The target was a DUF4259 domain-containing protein from an unclassified Bacteroidota bacterium, possibly one domain of a longer chain. Its binding site was a largely helical, strongly acidic surface, and the binder was a helical miniprotein of 89 residues. All structures and binding effects described here were computed, and none was measured.

Target sequence: MTNSTFSNFESETTATFTEDLIVNGYGLIAIALETIIDDAENADIISCEEALLSSEIIAAATGNPAHDFPGDLLEWMHTHIPQGSAEHANLLEMREKAADAIDNIVTNSELRELWEDTNSFSEWFDAQVALQKRILE

Starting binder sequence: SELAYLIGKILVLIRRFPYHLQRVDDPEGERFYARALELKDILTEWVNTDDYEMQRRLAREAYAFIPEARRVVRRLRGRARALRRAARR

Predicted structure:
Amino acid sequence: MTNSTFSNFESETTATFTEDLIVNGYGLIAIALETIIDDAENADIISCEEALLSSEIIAAATGNPAHDFPGDLLEWMHTHIPQGSAEHANLLEMREKAADAIDNIVTNSELRELWEDTNSFSEWFDAQVALQKRILE
Amino acid sequence: SELAYLIGKILVLIRRFPYHLQRVDDPEGERFYARALELKDILTEWVNTDDYEMQRRLAREAYAFIPEARRVVRRLRGRARALRRAARR
Repeated sequence: MTNSTFSNFESETTATFTEDLIVNGYGLIAIALETIIDDAENADIISCEEALLSSEIIAAATGNPAHDFPGDLLEWMHTHIPQGSAEHANLLEMREKAADAIDNIVTNSELRELWEDTNSFSEWFDAQVALQKRILE
Repeated sequence: SELAYLIGKILVLIRRFPYHLQRVDDPEGERFYARALELKDILTEWVNTDDYEMQRRLAREAYAFIPEARRVVRRLRGRARALRRAARR
């Protein structure tokens, strides 16, 4: 999380989650989303950030990556989640789950509480709404 | 594979521990974090081997560990959340 502009890719969570994803595989995406969906009342800021990063990956899989989507992550996706693969199809099947996770996060979460106390809340909120749209369109 | 799935479940837990432990001093939390790291390394060592007896034993350990680790991280979250809310005032 930075002081200047909002991006889901600028938290310290991004570096560690990306490393784990590359080493351990795309199955972490489903686990991150399920953590929010199945245990929403116990979700913490880290879990929320991992779910939003997973949602950004799903948006990229639908053809709608963020303009600042990391190049190394995009290259990894092209190699391990190529169009036409079972892995790619599995990500597309998760779109509604990702949208539900985003709804939970923006409506009532520790991550929302964190951003509400900043001058950037509207930017953060609008970014998540836009992300949800990119997943579903 | 089953071990790969369990490694993923542990990795999600592993990242939550240090986030909360930076805010609260909790010896049980430290012990569970250390064990989670150890178990992740052991599962990673064996996940791509032909030793199916070892893999089954490790899966049992992971299945026993994960619910307890979730309980501990939820308790850590509760402590950290209370401190965060007090600080907002």

The binder's first helix lay along the target from D20 and I31 to the loop residue D44 and its neighbours I45, I46 and S47. Its third helix presented arginines to the target's D39, E110, E113 and D117. Each mutant was built on, and compared with, the best design so far, called the reference. Replacements always refer to the binder.

With H20I, the modelled interaction got much weaker. The binder's H20, in the first helix, had rested against the target's D44 and formed a hydrogen bond with it. Isoleucine cannot make that bond, and a polar partner for D44 was probably important here. The mutant could not be placed reliably on the target, so its new contacts were unknown.

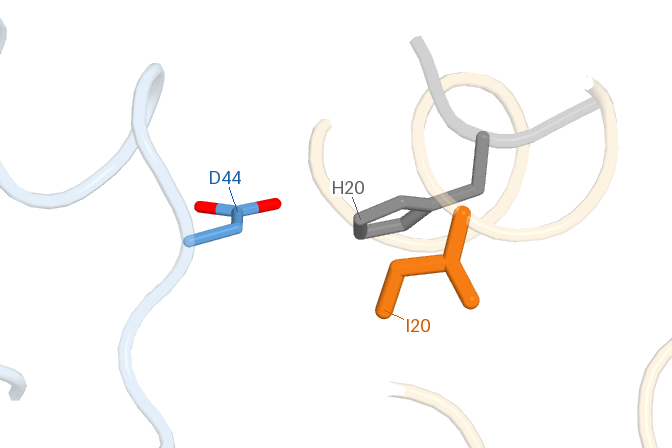
H20I beside the target's D44, with the old side chain in gray, the new one in orange and target residues in blue. Each close-up shows one of several predicted models, with close polar atoms joined by dashes; the discussion ignores those that don't recur across predictions.

T49S and R70K together increased predicted affinity, and this mutant became the reference. Binder position 49, in a loop, had no lasting contact with the target as either residue. In the third helix, R70 had formed a salt bridge with the target's D39, which K70 only grazed. That bridge was evidently dispensable, but the contacts did not explain the gain or show which replacement produced it.

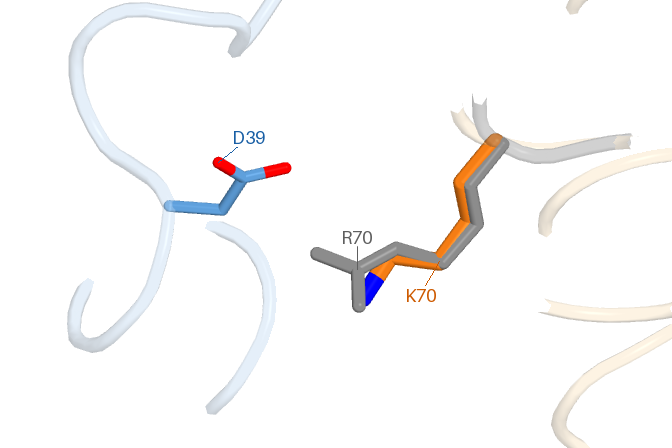
R70K and the target's D39.

The pair R77E and R81K was expected to hurt badly. In the third helix, R77 had bridged to the target's E110 and hydrogen-bonded to the backbone of A43, while R81 had paired with E110 and E113. The new glutamate put a negative charge close to the target's D44 and E110. K81 still touched E110 and gained a hydrogen bond to N42, but lost the salt bridges. Repulsion was a likely cause, although the replacements were not separated.

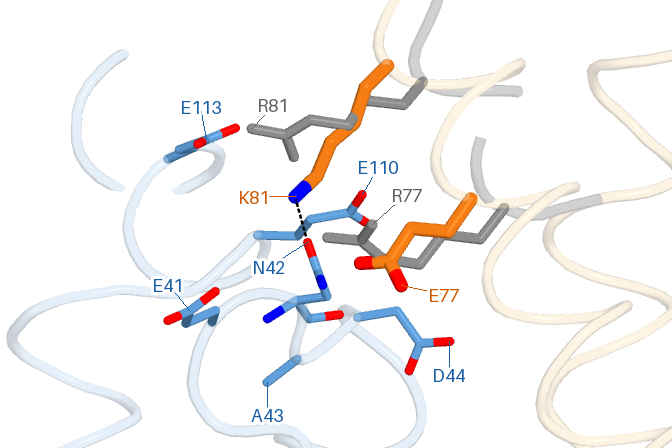
R77E and R81K among the target's N42, A43, D44, E110 and E113.

R77Q alone made the modelled interaction stronger and was carried forward. Glutamine gave up the salt bridge to the target's E110 but hydrogen-bonded to it instead, stayed against D44, and bonded to the backbone of N42 in place of A43. Even between acidic residues, then, a positive charge was not required. A neutral amide of this length seemed to fit the available partners well.

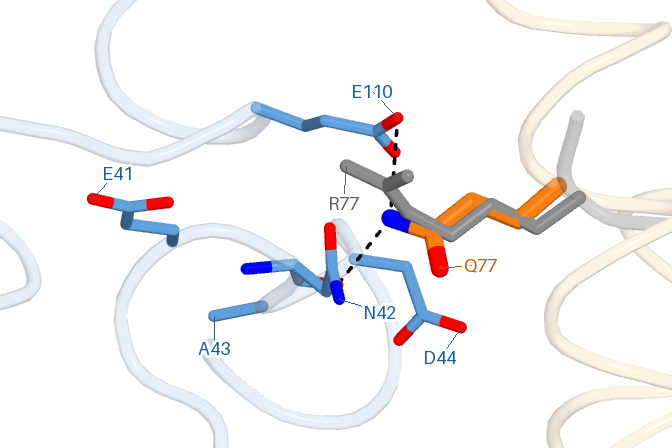
R77Q with the target's N42, A43, D44 and E110.

Predicted affinity rose again with L11V, which joined the reference. Leucine in the first helix had touched the target's D20, N24 and L28, whereas valine touched only D20. Fewer contacts thus accompanied a better result. A compact nonpolar side chain may have let the helix settle more comfortably, though the contacts alone did not establish this.

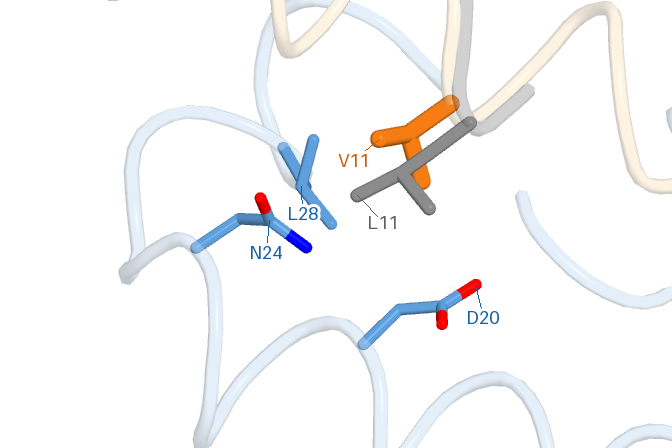
L11V near the target's D20, N24 and L28.

Combining R16K with Q22E weakened the modelled interaction greatly. R16, in the first helix, had formed salt bridges with the target's D39 and D44, leaned on I46 and hydrogen-bonded to S47. Lysine kept the bond to S47 and some contact with D44, but neither bridge. Binder position 22 had no steady target contact before or after, so the visible loss lay at position 16.

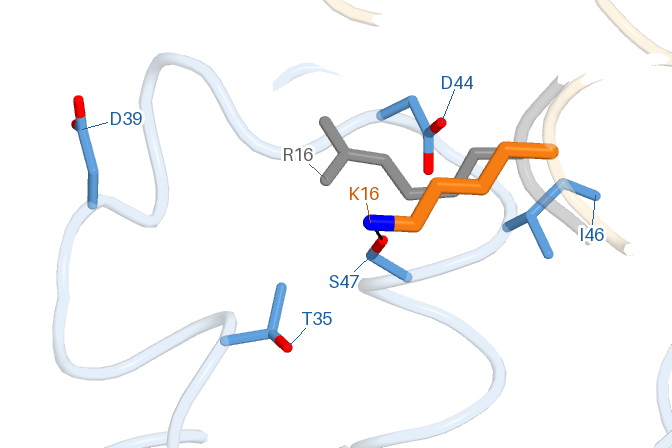
R16K with the target's D39, D44, I46 and S47.

For G8F with V12N, predicted affinity fell sharply. G8, in the first helix, had only brushed the target's L28 and I31. Phenylalanine reached both, along with N24, G25 and G27, and the binder's V11 shifted from D20 to L28. N12 still met the target's I31, but now set a polar amide against a hydrocarbon. Crowding by the ring, the poorer chemical match, or both could have outweighed the added contact.

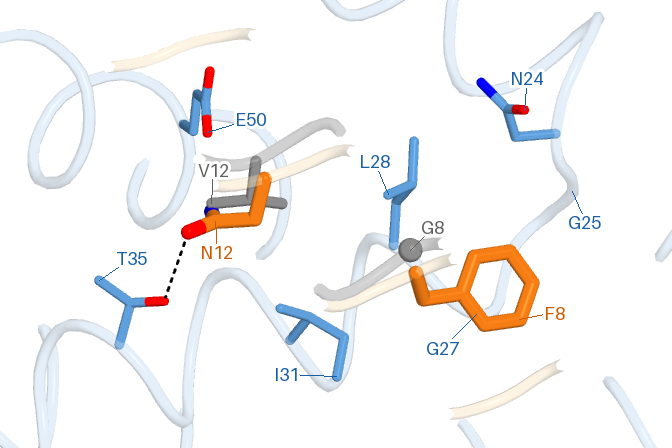
G8F and V12N facing the target's N24, G25, G27, L28 and I31.

On its own, R16K was expected to hurt severely. Lysine again held the target's S47 and touched D44, while losing the salt bridges and the contact with I46. Q22E was therefore not needed to account for the earlier loss. In this background, arginine's longer reach and broad guanidinium group probably served to engage D39 and D44 together.

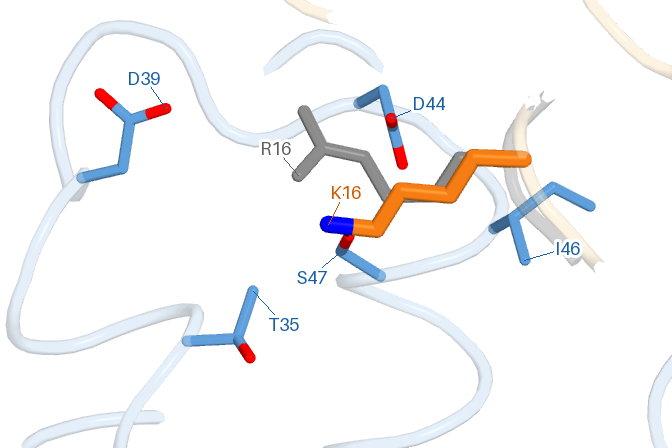
R16K as a single replacement, with the target's D39, D44, I46 and S47.

R74H left predicted affinity about the same, and the reference was kept. In the third helix, a salt bridge to the target's D39 gave way to histidine resting against N42. The binder's R81 also gained a bridge to E110, which may have offset the loss.

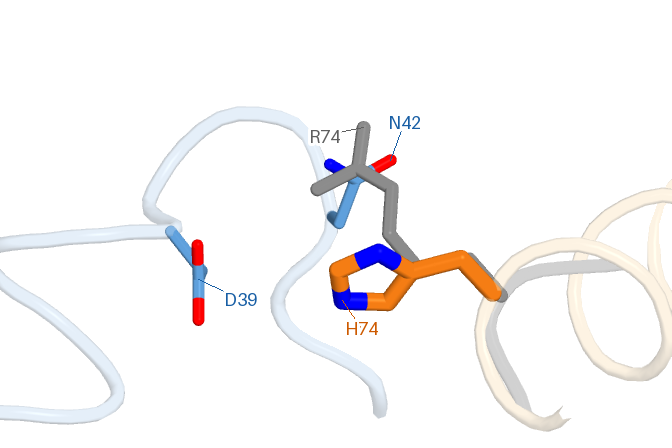
R74H beside the target's D39 and N42.

The modelled interaction got weaker with V12Q, R74D and Q77N. Q12 stayed against the target's I31 and added a hydrogen bond to T35, but D74 brought a like charge near D39. The shorter N77 touched D44 without glutamine's bonds to N42 and E110. The binder's R16 also lost its links to D39 and S47. Repulsion and lost reach were both plausible causes, and no single replacement could be blamed.

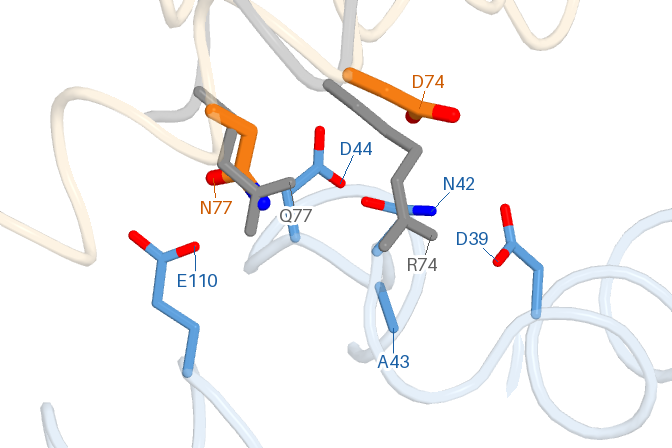
Q77N and R74D with the target's D39, N42, D44 and E110.

Q77K made no appreciable difference to predicted affinity and was not adopted. Lysine left the target's D44 and E110 for a salt bridge with D39 and a hydrogen bond to the backbone of E41, while the binder's Y19 picked up E110. One set of polar contacts had apparently been traded for another of similar worth.

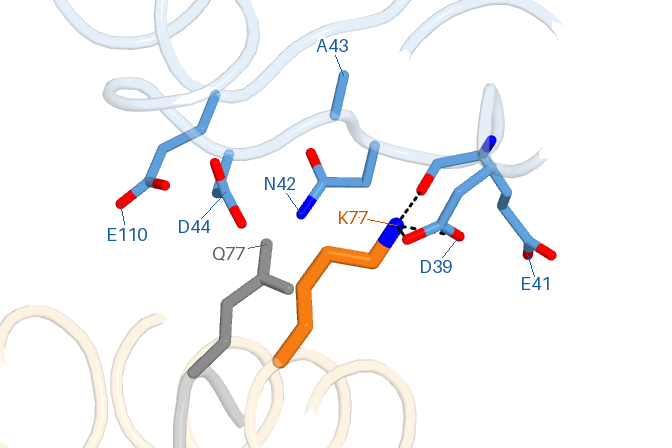
Q77K with the target's D39, E41, N42, D44 and E110.

After F32L, the modelled interaction was essentially unchanged, and phenylalanine stayed. This position lay in the binder's second helix, and neither side chain made a steady contact with the target.

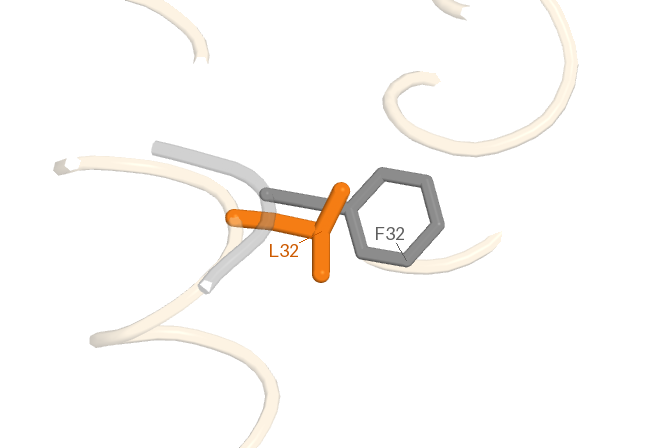
F32L, with no target residue close enough to be drawn.

Y19V was expected neither to help nor to hurt, so the reference stood. Tyrosine in the first helix had covered the target's I45 and I46, and valine retained I46. A smaller nonpolar contact seemed sufficient on this hydrophobic patch.

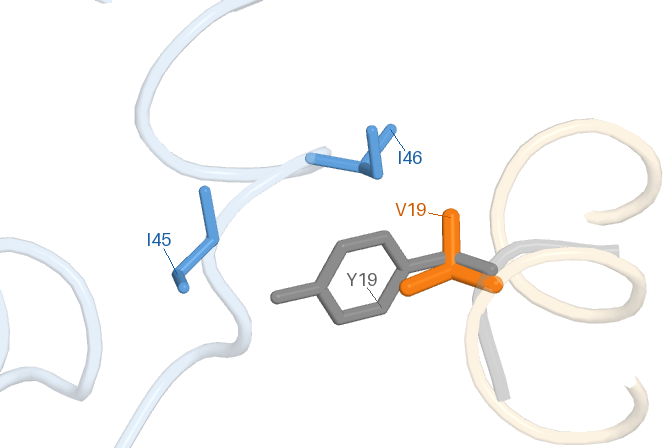
Y19V against the target's I45 and I46.

With R16K, H20Y and R85K together, predicted affinity increased, and the mutant became the reference. Y20 still lay against the target's D44, but now hydrogen-bonded to the backbone of I45 and to E110. K16 lacked arginine's bridge to D39, yet this time kept the one to D44, along with its contacts to I46 and S47. In the third helix, K85 lost the bridge to E113 and scarcely reached it. Since R16K alone had been costly, its companions must have more than compensated. The new bonds made Y20 the likelier contributor, but it was never tested alone.

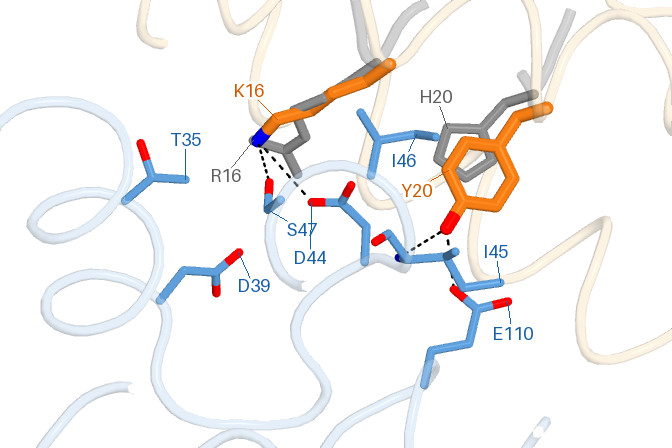
R16K and H20Y with the target's D39, D44, I45, I46, S47 and E110.

V11Q caused a large decrease in predicted affinity. Valine had sat against the target's D20, whereas glutamine hardly met it. The binder's Y5 and V12 both lost I31, and its R15 exchanged a bridge to E19 for one to E50. A longer, polar side chain apparently disturbed the seating of the first helix, consistent with valine's earlier advantage over leucine.

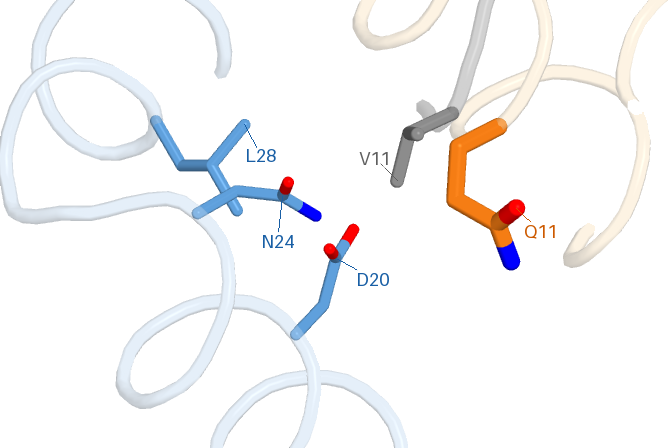
V11Q near the target's D20, N24 and L28.

The combination of K9V, V12M and R15Y made the modelled interaction far weaker. In the first helix, K9 and V12 had flanked the target's I31, while R15 had touched T16 and formed salt bridges with E19 and D20. No dependable bound arrangement emerged for the mutant. Removing positive charge and adding bulk near I31 might each have contributed.

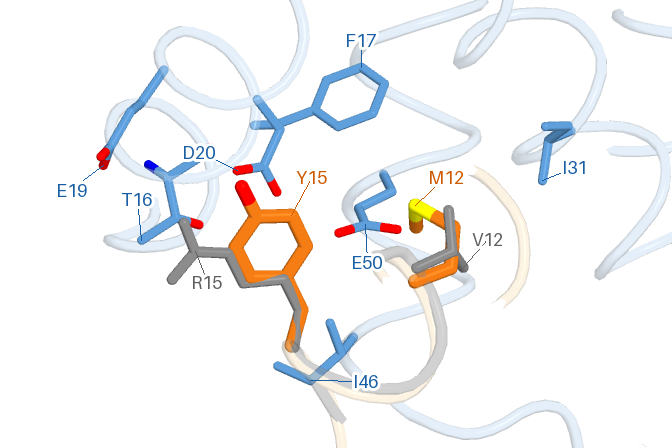
R15Y and V12M laid onto the reference's pose, with the target's T16, E19, D20 and I31.

R15I with Q77L was expected to hurt greatly. These hydrocarbon side chains could supply neither R15's salt bridges to the target's E19 and D20 nor Q77's hydrogen bonds to N42 and E110. The binder adopted a different pose, with I15 against the target's F121 and L77 against D103 and T107. Losing polar anchors on both helices probably left the original placement unfavorable.

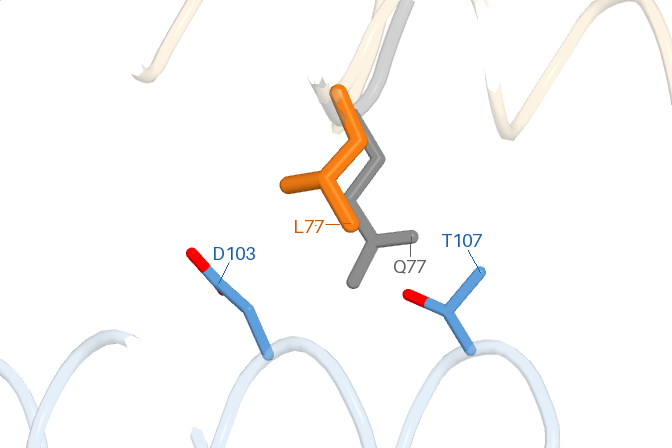
Q77L with the target's D103 and T107, the old binder laid onto the new pose.

The best design overall carried L11V, R16K, H20Y, T49S, R70K, R77Q and R85K. Its predicted affinity was far higher than that of the starting binder, and its interface was modelled with confidence.

Final binder sequence: SELAYLIGKIVVLIRKFPYYLQRVDDPEGERFYARALELKDILTEWVNSDDYEMQRRLAREAYAFIPEAKRVVRRLQGRARALRKAARR

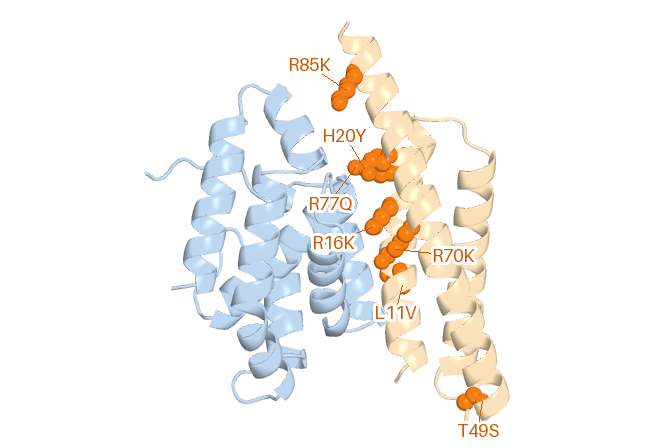
The final complex, with the target in pale blue, the binder in pale orange and side chains that differ from the start as orange spheres.

Taken together, the predictions favored a binder whose first helix fitted closely against the target, with compact, nonpolar valine at position 11 and with Y5, K9 and V12 around the target's I31. Arginine at binder position 15 served the target's E19 and D20, although it was only ever replaced in combination. Position 16 favored a positive side chain that kept a salt bridge to the target's D44: arginine, or lysine in the company of Y20 and K85. Position 20 favored a hydrogen-bonding ring, and position 19 accepted either tyrosine or valine over the target's I46.

On the third helix, the predictions favored glutamine or lysine at position 77, and the best design retained R81, R84 and R88 opposite the target's E110, E113 and D117. Salt bridges from binder positions 70, 74 and 85 appeared expendable. The changes to avoid were glutamine at 11, isoleucine at 20 and lysine at 16 by itself. On the weaker evidence of combined replacements, the predictions also disfavored acidic residues at 74 or 77, a bulky ring at 8, and hydrocarbons in place of the polar anchors at 15 and 77.